# Engineering a nanobody against a DjlA domain protein

The target was a Bacteroidota protein containing a co-chaperone DjlA N-terminal domain.

Target sequence: MSQINFKQAVYAAMVAVAGEDEEVTKQEQRRVDTVFDHFMKLGDKEKKGVMDIWKAKQKDEFTKFVVSELKAYPKPDQMEAYMRIAQYINYAKNEYNQSSNVKLENGVDKARIEITKYWDRANVIKEQLDFTAIEYNAFIQKK

Starting nanobody: QVQLVESGGGLVQPGRSLRLSCAASGYSLSRFDLAWYRQAPGKQRELVASITTKGKTEYADSVKGRFTISRDNGKNTVYLQMNSLKPEDTAVYYCNVQFLDYWGQGTQVTVSS

Modelled complex:
């Protein structure tokens, strides 16, 4: 039985990708909200509801919760959720590239490290959803 | 930052084989799902084959049984073995770190008598 609505499940999926351990930084939270609000709308109370669940669960437990909530929806909805995750990661990549150009001389490619972490988390979710790469590609081409 | 370079294309007769390679720099491919796409003149880019980090593969129906995607994480490279080539396989072939904006420049495959 669903604890959250579909838009909240998509929001939760972005949080699962963005957050490390049991924390989401202010910058990560702002980025999640920026990307999410561009495509979908949730009120502050609904977003808080998701964040309360995030704070109450360990990372792996939250990821399992997100997968469980998404699998209650048909393939097109699961693919939309994954598309929003991919949009988040691409937005983060572009944001880091703009920042990282100033800091590359410090010897650490922070953008590469962070994007790898986000993609690893996204793959954990994607591998458990009910669509194929071919179905997803057809889905995003229709837009 | 991330660069993908495809190679191995060319002009071949129908029924022949080609092996495409895509080498990456800037990122380790071992942690990413990878794909080959193709685009014929005047058509949209279409997914040909994909391979997950765990080695699970998927193929478009038009190439199933003839094409094989593989990866060599030690060489940071993904391959597409294309057997029994047909004129309709003529296209520019691209590799992609799926589903990011990391695309190679493409390699032309032309299948013609």

The site was largely helical and included target Tyr82, Arg112, Trp119 and Ala133. Every structure and effect on binding described here was predicted by computer, and none was measured. Numbering is sequential along each chain. Each mutant was built on, and compared with, the best nanobody so far, called the incumbent.

## Y27D

Tyr27 in CDR1 lay against target Arg112. With aspartate there, predicted affinity was far lower, and no reliable binding pose emerged. A complementary charge apparently could not replace the ring's broad contact with arginine.

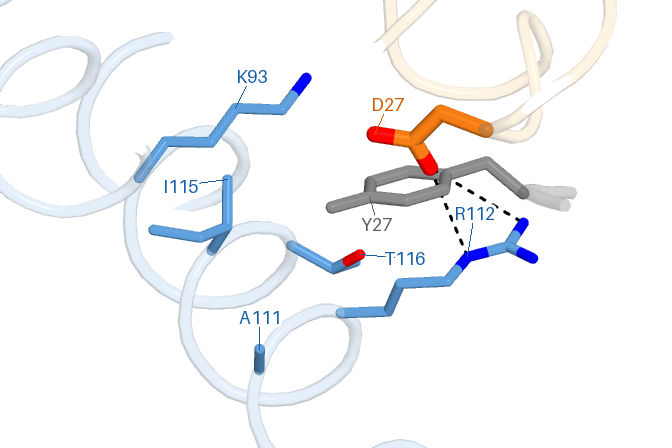
Y27D near target Arg112, with the old side chain gray, the new one orange and target residues blue. Dashes in these pictures mark polar contacts in a single prediction; only those that persist from model to model count as bonds in the text.

## R31L, F32I and D101S

Arg31 touched target Thr116 and formed a salt bridge with Asp120, Phe32 rested on target Thr116 and Trp119, and Asp101 grazed target Asn90 and Lys93. The mutant badly underperformed in silico and could not be placed confidently. Lost charge pairing or aromatic packing may have contributed.

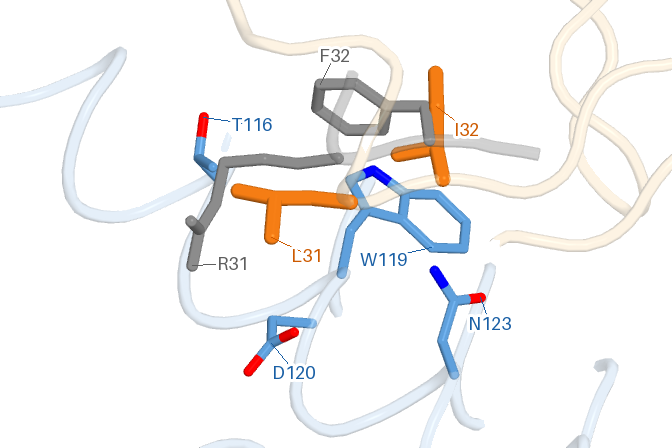
R31L and F32I beside target Thr116, Trp119 and Asp120.

## F99L

Phe99 in CDR3 met target Tyr82, Trp119 and Tyr136. Leucine was predicted to destabilize the complex severely. No dependable structure was available to explain why.

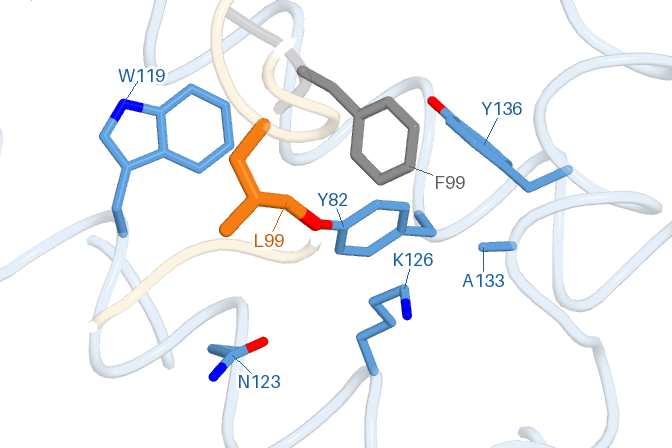
F99L among target Tyr82, Trp119 and Tyr136.

## F99I

The same phenylalanine, among the same aromatic neighbors, next became isoleucine. Predicted affinity was higher, and this mutant became the incumbent.

Ile99 touched target Tyr82 and Ala86, and its backbone hydrogen-bonded to target Asn90. Binder Asp33 and Leu100 gained contacts with target Trp119 and Ile115, respectively, while binder Tyr37 lost its hydrogen bond to target Asn137. The change seemed to reseat the interface.

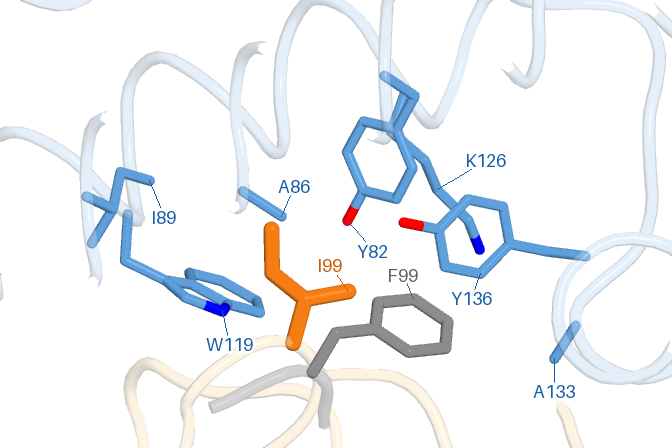
F99I near target Tyr82, Ala86 and Trp119.

## F32L and S50Y

Phe32 spanned target Thr116 and Trp119, while Ser50 in CDR2 only skimmed target Ala133. Predicted affinity was about the same, so the incumbent stayed.

Leu32 retained target Trp119, Tyr50 pressed against target Ala133, and binder Tyr37 regained its hydrogen bond. However, binder Asp33 and Gln98 lost their interactions with target Trp119, as did Ile99 with target Tyr82. Gains and losses plausibly canceled.

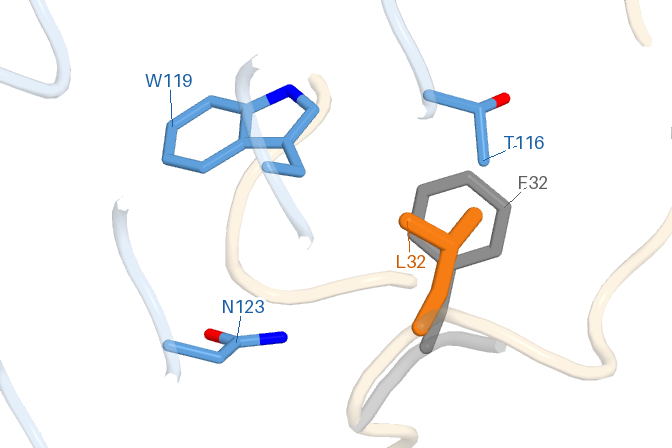
F32L beside target Thr116 and Trp119.

## E58D and I99Y

Glu58 in CDR2 lay against target Thr132 and hydrogen-bonded to the backbone of Ala133 and Ile134. Ile99 adjoined target Tyr82 and Ala86. The mutant was far inferior by the score, with no credible pose. Aspartate may have been too short to reach the backbone, or tyrosine too bulky for the reseated loop.

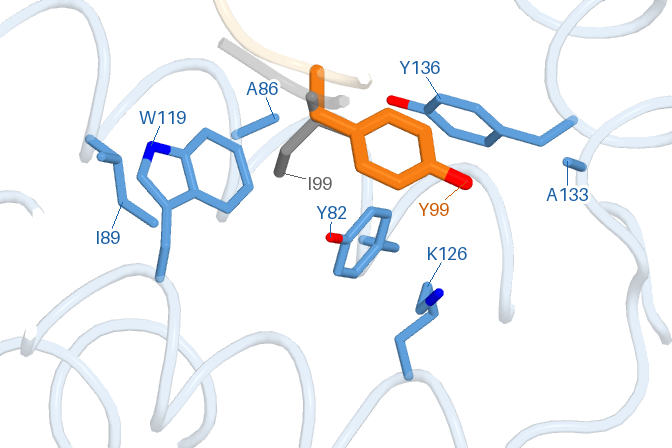
I99Y among target Tyr82, Ala86 and Trp119.

## Y27W and K54A

Tyr27 contacted target Arg112, and Lys54 formed a salt bridge with target Glu127. Replacing both gave much lower predicted affinity and an uncertain pose. Either the larger ring or the missing charge could have been responsible.

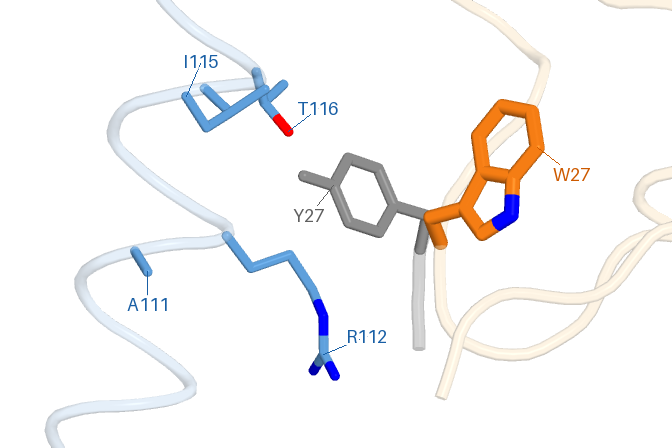
Y27W near target Arg112 and Ile115.

## Q98E

Gln98 in CDR3 made a backbone hydrogen bond to target Trp119. The glutamate mutant underperformed greatly in silico and lacked a convincing pose. Because the two side chains are similar in shape, the added charge was the likely problem.

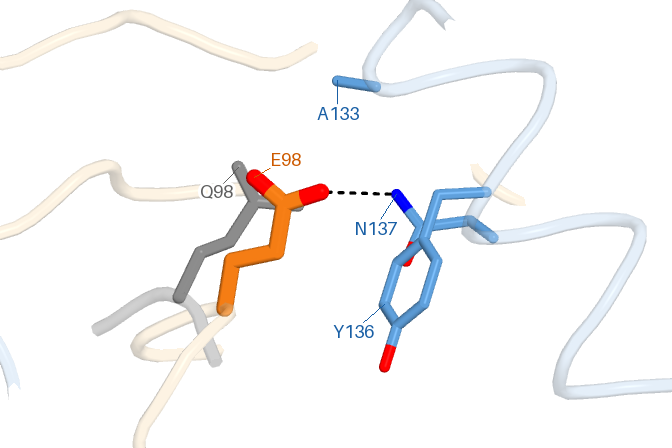
Q98E near target Ala133, Tyr136 and Asn137.

## G26R and I99L

The Gly26 backbone hydrogen-bonded to target Arg112, and Ile99 sat against target Tyr82 and Ala86. Together, the changes were predicted to stabilize the complex, and both were kept.

Arg26 lay on target Val108. Leu99 preserved isoleucine's contacts and also reached target Ile89 and Trp119. Only Arg26 distinguished this mutant from the unsuccessful F99L, so leucine's value depended on context. The contact at position 26 perhaps supported a pose in which leucine fitted.

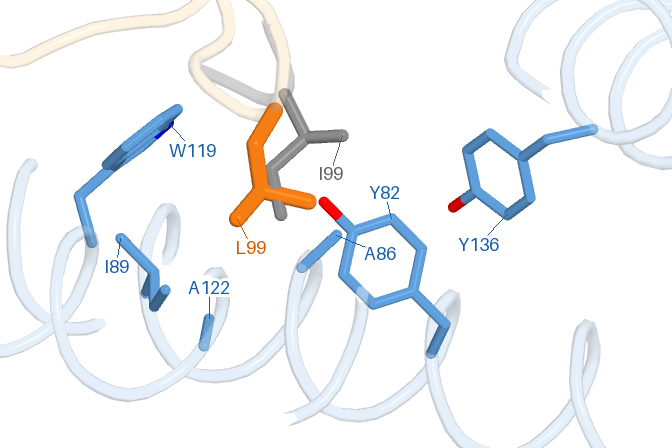
I99L among target Tyr82, Ala86, Ile89 and Trp119.

## S50D, T53V and L99T

Ser50 brushed target Ala133, Thr53 touched target Trp119, and Leu99 occupied the hydrophobic patch around target Ala86. Predicted affinity fell sharply, and the binder's placement was unclear. Small, polar threonine may have suited that patch poorly, although the other changes could also have contributed.

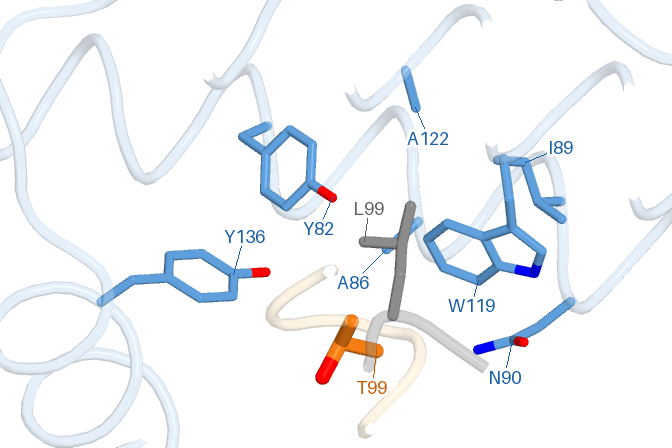
L99T among target Tyr82, Ala86 and Ile89.

## T53I, Y59Q and Y102E

Thr53 rested on target Trp119, Tyr59 scarcely reached target Ile134, and Tyr102 leaned on target Lys93. This mutant outperformed the incumbent in silico and replaced it.

Ile53 and Gln59 kept their predecessors' contacts. Glu102 stayed against target Lys93 and formed salt bridges with it and Arg112. Charge complementarity was a plausible explanation, though no mutant isolated it.

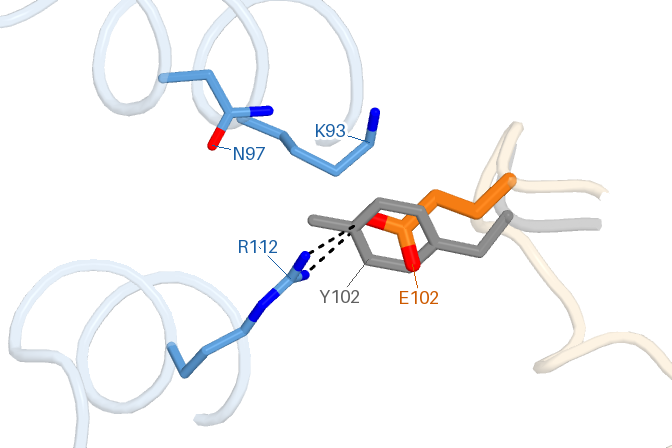
Y102E beside target Lys93 and Arg112.

## E58T and L100Y

Glu58 held the target backbone at Ala133 and Ile134, while Leu100 met target Ile115. The pair of changes was predicted to destabilize the complex greatly, leaving no trustworthy pose. Threonine probably lacked glutamate's reach, and tyrosine may have crowded the helix.

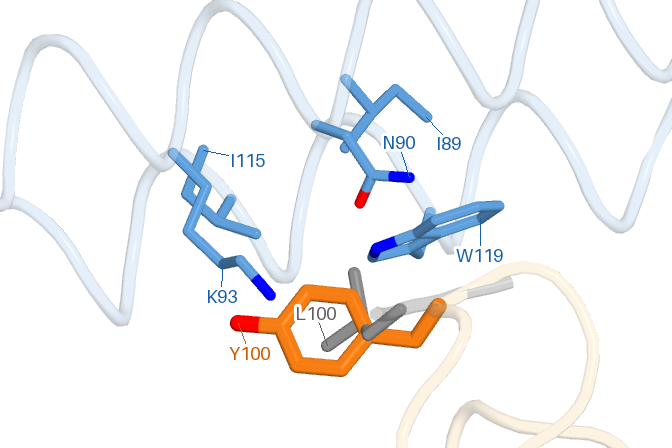
L100Y near target Ile89, Ile115 and Trp119.

## K54R, E58M and Q59L

Lys54 by now had no persistent target contact, Glu58 still bonded to the target backbone, and Gln59 grazed target Ile134. By the score, the mutant was far inferior, and its pose was unresolved. Methionine's inability to reproduce the carboxylate's hydrogen bonds offered one explanation.

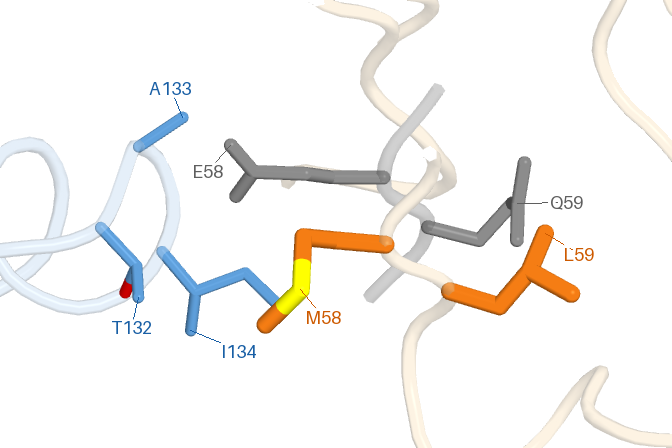
E58M and Q59L beside target Thr132, Ala133 and Ile134.

## R31K and D33N

Arg31 formed a salt bridge with target Asp120, and Asp33 lay against target Trp119. Predicted affinity rose, and both changes were carried forward.

Asn33 stayed on target Trp119 and added a hydrogen bond to Asn123. Lys31 gave up the salt bridge, only brushing target Thr116 and Trp119, and binder Leu99 lost target Ile89. A neutral, hydrogen-bonding amide beside the tryptophan may have outweighed these losses, but neither change was tested alone.

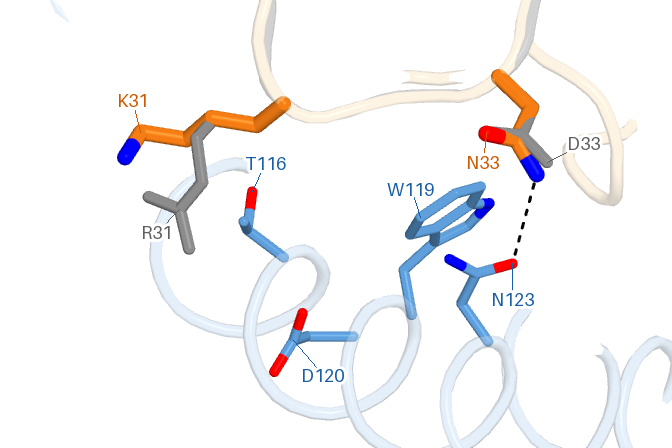
D33N and R31K near target Trp119, Asp120 and Asn123.

## F32I

Phe32, which covered target Thr116 and Trp119, was now changed alone. The mutant underperformed by a wide margin in silico.

Ile32 kept only target Trp119, with which binder Asn33, Ile53 and Gln98 lost their interactions. Binder Tyr27, Lys31 and Thr52 gained contacts with target Trp119, Asn123 and Glu127, respectively, suggesting a shifted pose. Since leucine had been tolerated alongside S50Y, isoleucine's branching near the backbone may have mattered more than loss of the ring.

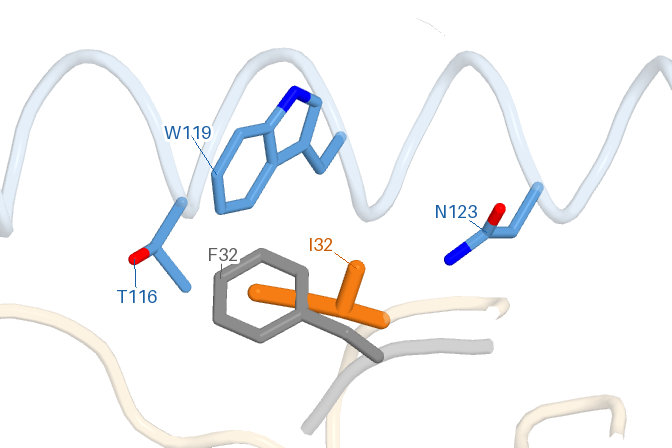
F32I beside target Thr116, Trp119 and Asn123.

## R26T, I53V and Q98A

Arg26 lightly touched the target loop around Val108. Ile53 and the Gln98 backbone both engaged target Trp119. The mutant's predicted affinity was much lower.

Only glancing contacts remained at these positions: Thr26 with target Arg112, Val53 with target Asn123 and Glu127, and Ala98 with target Tyr82 and Asn123. Binder Glu102 also lost its salt bridge to target Arg112. Shortening three side chains together probably loosened the fit.

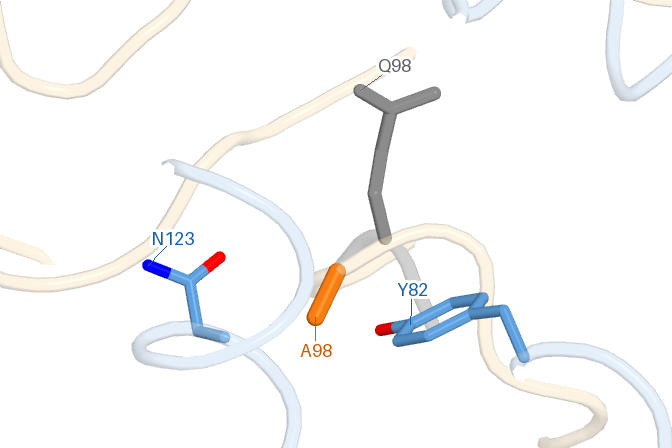
Q98A near target Tyr82 and Asn123, with the old binder laid onto the new pose.

## S50T, Q98F and E102R

Ser50 skimmed target Ala133, the Gln98 backbone bonded to target Trp119, and Glu102 touched target Lys93 while pairing with Arg112. The changes were predicted to destabilize the complex strongly, and no clear pose was found. Arginine may have been repelled by those basic residues, or phenylalanine may have been too large.

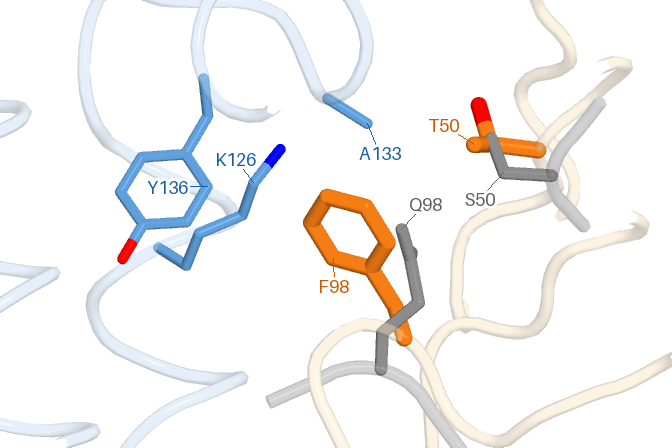
Q98F and S50T near target Lys126, Ala133 and Tyr136.

## The resulting design and what the target favored

The best design carried G26R, R31K, D33N, T53I, Y59Q, F99L and Y102E. It was far superior to the start by the score, and its interface was modeled with confidence.

Final nanobody: QVQLVESGGGLVQPGRSLRLSCAASRYSLSKFNLAWYRQAPGKQRELVASITIKGKTEQADSVKGRFTISRDNGKNTVYLQMNSLKPEDTAVYYCNVQLLDEWGQGTQVTVSS

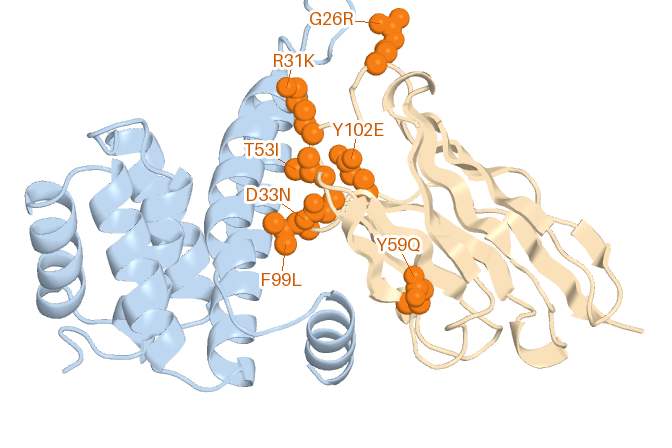
The final complex, with the target pale blue, the binder pale orange and side chains differing from the start as orange spheres.

The predictions favored surrounding target Trp119 with hydrophobic side chains, namely binder Phe32, Ile53, Leu99 and Leu100, alongside neutral amides at 33 and 98. Position 99 suited an aliphatic residue facing target Tyr82 and Ala86, with leucine succeeding only in the presence of Arg26.

Around this center, they favored Tyr27 against target Arg112, an acidic residue at 102 near target Lys93 and Arg112, and Glu58 reaching the target backbone at Ala133 and Ile134. Framework Leu47 added packing, while the binder backbone bonded to target Asn90 and Gln141.

The predictions argued against aspartate at binder position 27, isoleucine at 32 and glutamate at 98, each tested alone. Replacing Glu58, putting threonine or tyrosine at 99, or making 102 positive also looked unfavorable, although that evidence came only from combined changes.